Reading a Nanobody Interface on Thymocyte Nuclear Protein 1

The surface of thymocyte nuclear protein 1 covered by this nanobody is mostly loops, with some strand and a short helical stretch. Acidic side chains lie there among prolines and aromatic rings. All structures and outcomes described here are computed predictions, not experimental measurements.

Target sequence: MAERRYWLFKSEPTNYSFQDLLGEEDRTAEWDGVRNYQVRNFMRDEMKVGDGVLFYHSSAKPTAVMGTATVVKEAYPDSTAWEPGAKYYDPKSNPDDPTWLMVDILADQEFNRPVTLQEIKKNPKLQGMMVVKRGVRISIQPVSKEDWDEIIALGMEGQPNS

Starting binder sequence: EVQLVESGGGVVQPGRSLRLSCAASGFTEGYIRDHWVRQAPGKGLEWIGNIRNGGRKKYNPSLKSLVTISRDDSTNTLYLQMNSLRAEDTAIYYCARIVILSVRGKWTGSLSWGKGTLVTVSS

Co-folded model of the target and the binder:
């Protein structure tokens, strides 16, 4: 097994929130709707069962990492590409050689508090994260183990501890 | 080969409810995604929604409050419940099945359609 990888997944919470994921019957969701080739390649070529996921709310108040999930199914065809009249339909996707892929994720830990984008931008330890870099617009981004550990530490603050 | 047969269409008064059925038959191997789609006279296809792994459902936002999709795995039957029907709901209603499977380590998909059932909402 390769070493565990870590990723940040962006979702607009009005479309699909971390709370929606927590409310799934088995806390598992298909991560569909990816239409960027670089992100598709991350899923196809690099993402493995057991990889960690930071669930990030984009275009929201707050814009923040809300919790963690785990990849539980490796990349397979995103069937939303073949739904005529649907949001993610792609007439160029051939079922015999599917262009678009998805993974499944399982919710792990809801953070005690959101780790906001503003907070991340101001944290000297996190300046290497793609989410704070200008011009980066991809919805799934690699995260270093060091950045993963720091984000979780921040998210689990805010409960009284003896 | 998957075969899909819709039933339950007909003439119905505005304000009433109607439940459509889609019986699936034939051998199915792989991951199954079942859909309802409709086409009003002179218009394009309008996706209604789907039901996926674990009974998860997704709906066209414009129809979400009006419809419910369900599936009975024991009878291999997909359902569409429509409430408070309006004249604008007059359409041919189709079910469709997407199957995703791996053949010799390579992923592939297929899409099968039913022939449709007509729903007419009229006084």
């Amino acid at each position: 097994m390769a070493e565990r990888r870590y990723w940040l997944f962006k979702s607009e919470p009005t479309n699909y929130s971390f709370q929606d994921l927590l409310g799934e019957e088995d806390r598992t969701a298909e991560w569909d709707g990816v239409r960027n080739y670089q992100v598709r390649n991350f899923m196809r070529d690099e993402m493995k069962v057991g990889d960690g996921v930071l669930f990030y709310h984009s275009s929201a108040k707050p814009t923040a990492v809300m919790g963690t999930a785990t990849v539980v199914k490796e990349a397979y065809p995103d069937s939303t590409a073949w739904e005529p009249g649907a949001k993610y339909y792609d007439p160029k996707s051939n079922p015999d050689d599917p262009t678009w892929l998805m993974v499944d994720i399982l919710a792990d830990q809801e953070f005690n508090r959101p780790v906001t984008l503003q907070e991340i931008k101001k944290n000297p330890k996190l300046q290497g994260m793609m989410v704070v870099k200008r011009g980066v617009r991809i919805s799934i981004q690699p995260v270093s183990k060091e950045d993963w550990d720091e984000i979780i530490a921040l998210g689990m603050e805010g409960q009284p501890n003896s | 080969e998957v075969q899909l047969v819709e039933s339950g269409g007909g003439v119905v008064q505005p304000g009433r409810s109607l439940r459509l059925s889609c019986a699936a038959s034939g051998f199915t191997e792989g991951y199954i995604r079942d859909h309802w789609v409709r086409q009003a006279p002179g218009k394009g296809l309008e996706w209604i929604g789907n039901i996926r792994n674990g009974g998860r459902k997704k709906y066209n936002p414009s129809l979400k409050s009006l419809v419910t999709i369900s599936r009975d795995d024991s009878t291999n039957t997909l359902y569409l419940q429509m409430n408070s029907l309006r004249a604008e709901d007059t359409a041919i209603y189709y079910c469709a099945r997407i199957v995703i499977l791996s053949v010799r380590g390579k992923w592939t998909g297929s899409l099968s359609w039913g022939k449709g059932t007509l729903v007419t909402v009229s006084s």

Residues are numbered sequentially along each chain, not by an antibody scheme. Each step makes a substitution in the running best, initially the starting binder, and is judged against it.

1. Problem: Binder W107, in CDR3, rests against target Y76 and P77. Does W to L at position 107 make a stronger binder? Solution: No, it is predicted to be far weaker. The variant has no reliable modelled pose. Leucine probably cannot replace the broad face that tryptophan offers those rings.

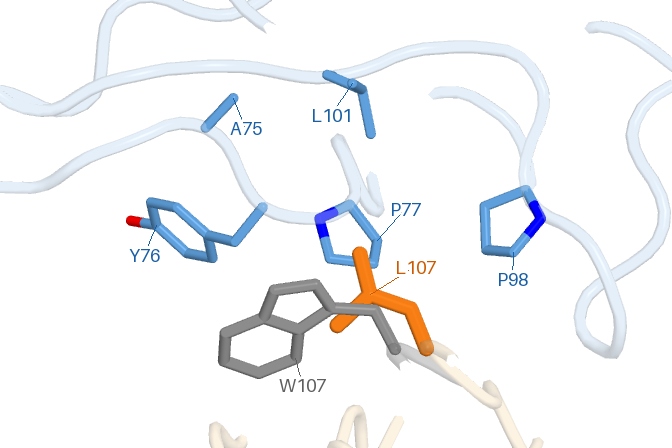
W to L at position 107, overlaid on the earlier pose, with the old side chain gray, the new one orange, and target residues including Y76 and P77 blue. In every panel, a dashed line is a polar contact in that particular model; the text counts only contacts that most of the models share.

2. Problem: Binder R56, in CDR2, forms a salt bridge with target D26 and lies against target T28, hydrogen-bonding to its backbone. Is R to F at position 56 an upgrade for binding? Solution: No, it is a predicted downgrade, with an uncertain pose. A likely reason is that phenylalanine's side chain supplies neither charge nor hydrogen-bond donors.

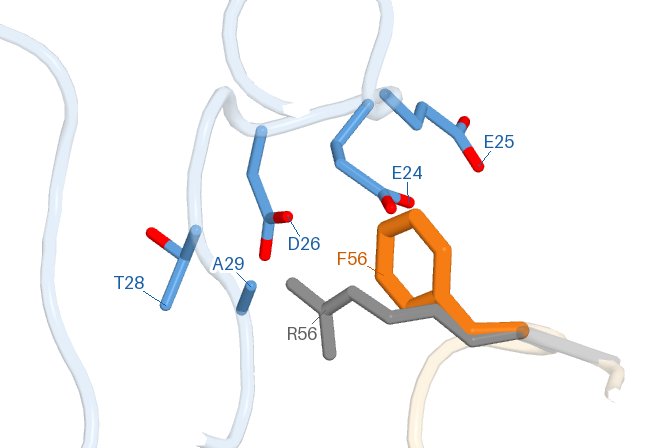
R to F at position 56, overlaid on the earlier pose, near target E24, D26 and T28.

3. Problem: Binder R56 still pairs with target D26 and the T28 backbone. Is R to S at position 56 affinity-enhancing, affinity-reducing or affinity-neutral? Solution: Affinity-reducing, by prediction. No dependable pose emerges. Serine can hydrogen-bond, but it is uncharged and probably too short to reach arginine's partners.

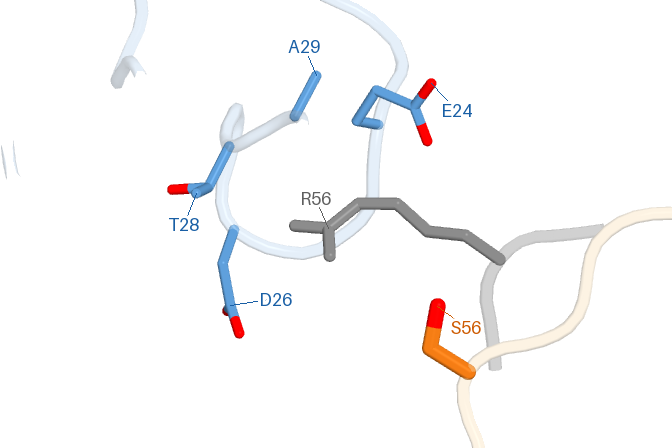
R to S at position 56, with target E24, D26 and T28.

4. Problem: Binder H35, in CDR1, touches and hydrogen-bonds to target E83. Could H to Y at position 35 give a tighter hold? Solution: Yes, a far tighter predicted hold, and this becomes the running best. Y35 hydrogen-bonds to the backbone of target W82 and lies against E83 and P84, while binder W47 trades packing against E83 for a hydrogen bond. Tyrosine's longer reach plausibly lets it anchor to the backbone while covering the proline.

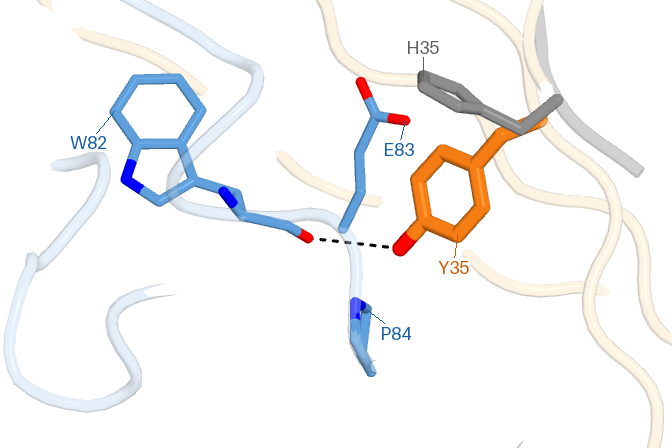
H to Y at position 35, with target W82, E83 and P84.

5. Problem: Binder G109, in CDR3, shares a backbone-to-backbone hydrogen bond with target P95. Would you expect G to F at position 109 to help engagement? Solution: No, it is expected to hinder engagement severely. The binder cannot be placed with confidence. A bulky ring may obstruct the close approach of the backbones.

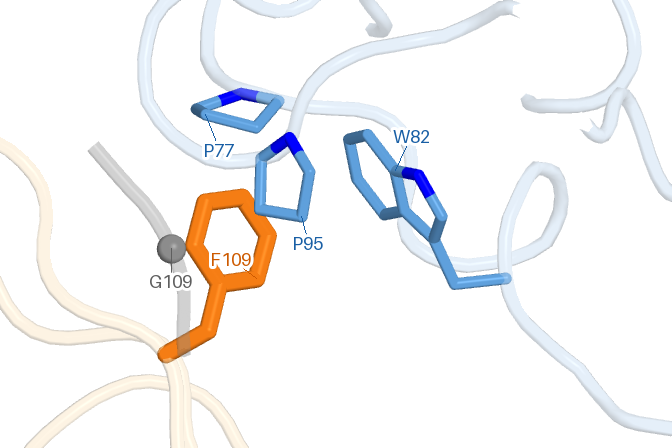
G to F at position 109, with target P77, W82 and P95.

6. Problem: With binder G109 bonded to the backbone of target P95, would G to A at position 109 help or hurt? Solution: It is predicted to hurt badly, again leaving the pose unresolved. Since even a methyl group is costly, the position may need glycine's small size or its unusual range of backbone angles.

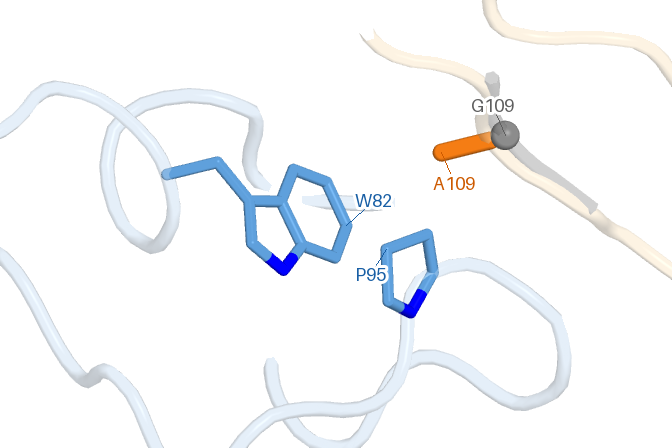
G to A at position 109, with target W82 and P95.

7. Problem: In the running best, binder R56 now forms a salt bridge with target E24 and hydrogen-bonds to the backbone of E25 and T28. Does R to Q at position 56 make a stronger binder? Solution: No, it is computed to be much weaker. Q56 merely rests against target E24. Glutamine is polar, but apparently lacks the charge and reach for arginine's bonds.

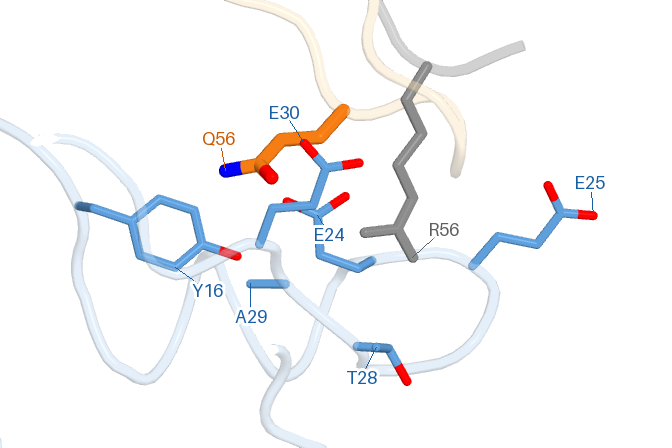
R to Q at position 56, with target E24, E25 and T28.

8. Problem: Binder W107 still lies against target Y76 and P77. Is W to I at position 107 an upgrade for binding? Solution: No, it is a steep predicted downgrade, without a trustworthy pose. Together with leucine, isoleucine suggests that hydrophobicity alone is insufficient here.

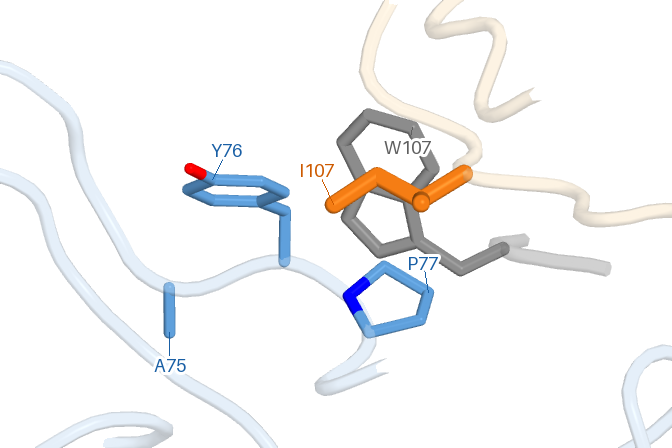
W to I at position 107, with target A75, Y76 and P77.

9. Problem: Consider W to Y at position 107, which sets a different aromatic side chain where tryptophan meets target Y76 and P77. Does it enhance affinity, reduce it or leave it unchanged? Solution: It sharply reduces predicted affinity, and the binder's placement is uncertain. The site seems to favor the size and shape of tryptophan's fused rings over aromatic character alone.

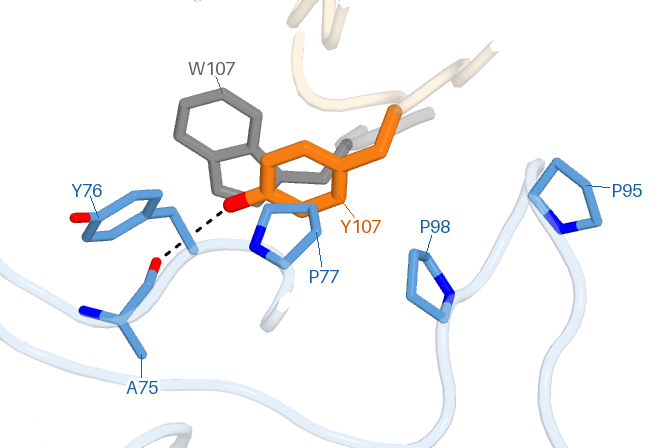
W to Y at position 107, with target Y76, P77 and P95.

10. Problem: Binder R56 bonds to target E24 and the backbone of E25 and T28. Could R to H at position 56 tighten the hold? Solution: No, the modelled hold is far looser, with no clear pose. Histidine is shorter and mostly neutral, so it probably shares the shortcomings of the other replacements.

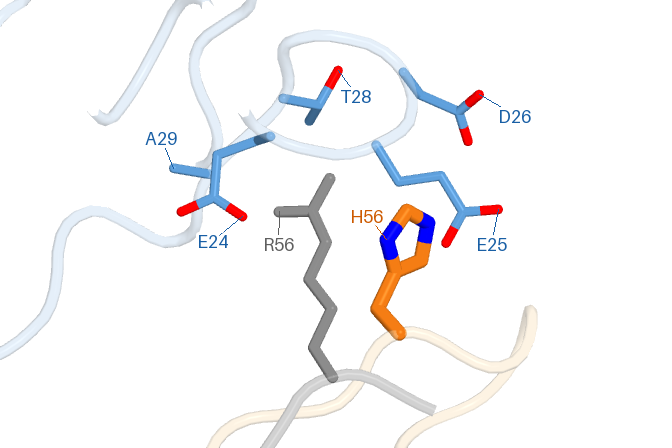
R to H at position 56, with target E24, E25, D26 and T28.

11. Problem: Binder L111, in CDR3, only grazes target W82. Would you expect L to Y at position 111 to help engagement? Solution: No, it is expected to hinder engagement. Y111 settles against target P95, and binder I98 gains contact with target E83, but framework L45 loses target P84. The larger ring may shift how the binder sits.

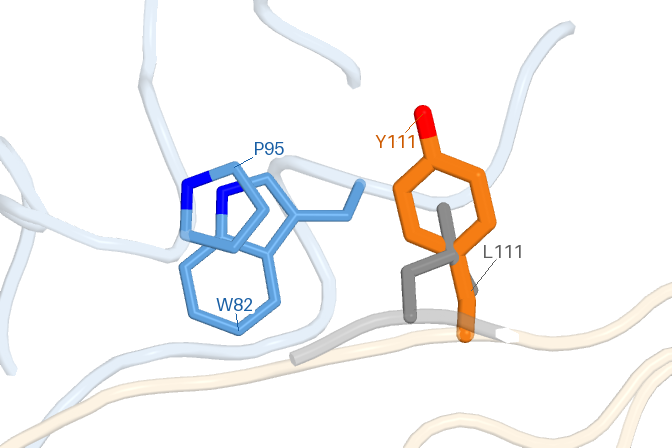
L to Y at position 111, with target W82 and P95.

12. Problem: In the running best, binder T108, in CDR3, just brushes target P95 and D96. Would T to K at position 108 help or hurt? Solution: It is predicted to help, and is carried forward. K108 only skims target P95, D96 and P98, so its own contacts explain little. Binder L111 now nestles against target W82 and P95, which may contribute, as may lysine's attraction to an acidic surface.

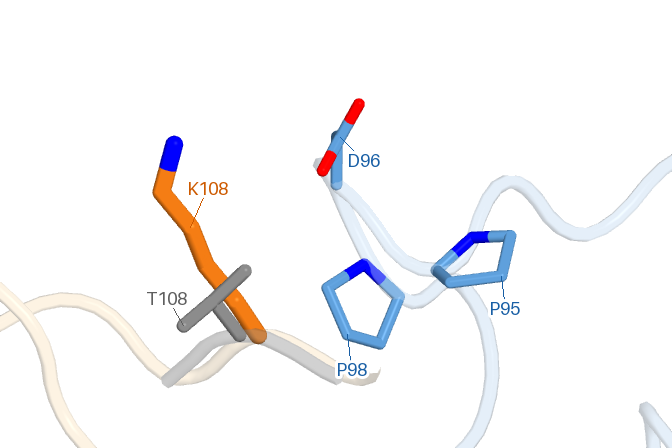
T to K at position 108, with target P95, D96 and P98.

13. Problem: With K108 present, binder L111 contacts target W82 and P95. Does L to Y at position 111 make a stronger binder in this setting? Solution: No, it is predicted to be weaker. Y111 keeps target P95 but loses W82, which binder I100 picks up. Binder L45 again parts from target P84, supporting the idea that tyrosine disturbs the fit.

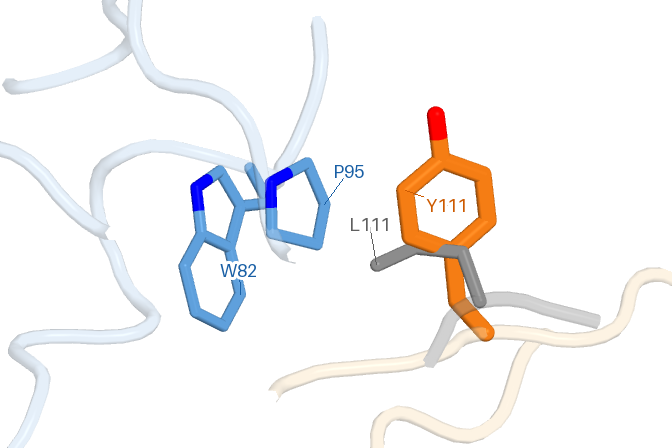
L to Y at position 111, beside target W82 and P95.

14. Problem: Binder R33, in CDR1, forms a salt bridge with target E30. Is R to H at position 33 an upgrade for binding? Solution: Yes, a predicted upgrade, and the new running best. H33 fits against target S79, T80 and E83, hydrogen-bonding to S79 and E83. Binder Y31 moves from target K73 to E30 and Y76, while binder R52 loses its bridge to E30. The snug polar fit apparently outweighs the lost salt bridges.

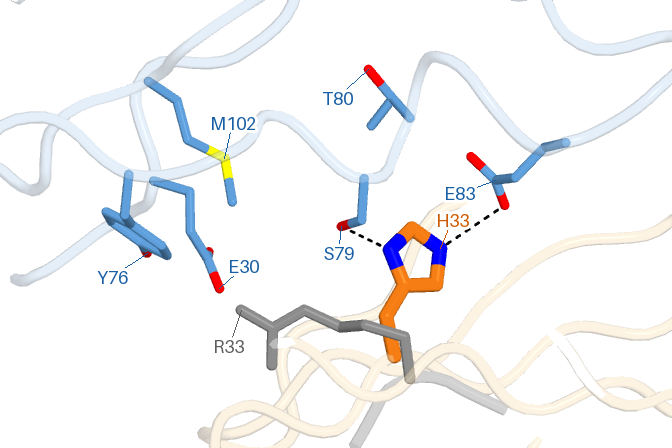
R to H at position 33, with target E30, S79, T80 and E83.

15. Problem: Binder Y31, in CDR1, hydrogen-bonds to target E30 and lies against E30, Y76 and M102. Is Y to D at position 31 affinity-enhancing, affinity-reducing or affinity-neutral? Solution: Strongly affinity-reducing in the prediction. D31 bridges to target K73 and binder R52 regains its bridge to E30, but binder H33 loses target T80 and E83. The new charge pairs probably cannot repay the lost ring packing and the disturbance to H33.

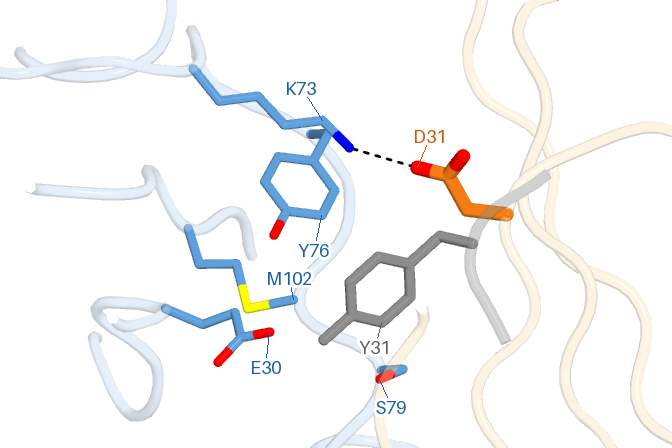
Y to D at position 31, with target E30, K73, Y76 and M102.

The overall best comes from step 14 and combines H to Y at position 35, T to K at position 108 and R to H at position 33. It is predicted to bind far better than the start, with a confidently modelled interface.

Final binder sequence: EVQLVESGGGVVQPGRSLRLSCAASGFTEGYIHDYWVRQAPGKGLEWIGNIRNGGRKKYNPSLKSLVTISRDDSTNTLYLQMNSLRAEDTAIYYCARIVILSVRGKWKGSLSWGKGTLVTVSS

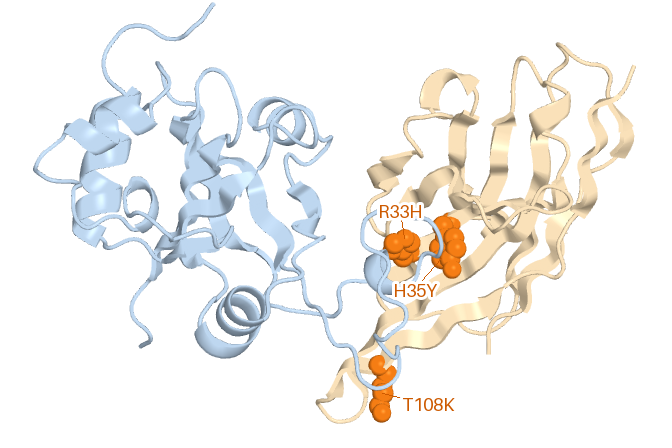
The final complex, with the target pale blue, the binder pale orange, and side chains that differ from the start as orange spheres.

The predictions favor a binder that surrounds target S79 to P84 with rings that both pack and hydrogen-bond, notably H33 and Y35. Binder L45, W47, N50, I98, I100 and W113 also meet this stretch, though they are untested. Elsewhere, the predictions favor tyrosine at position 31 against target E30, Y76 and M102, arginine's reach and charge at 56 beside the acidic loop, tryptophan at 107 against target Y76 and P77, and glycine at 109 next to target P95. They prefer lysine to threonine at 108, and leucine to tyrosine at 111.

They argue against smaller side chains at 107, shorter or neutral ones at 56, added bulk at 109 and aspartate at 31. Even on this acidic surface, a salt bridge is best weighed against the packing and hydrogen bonds that another residue could make in its place.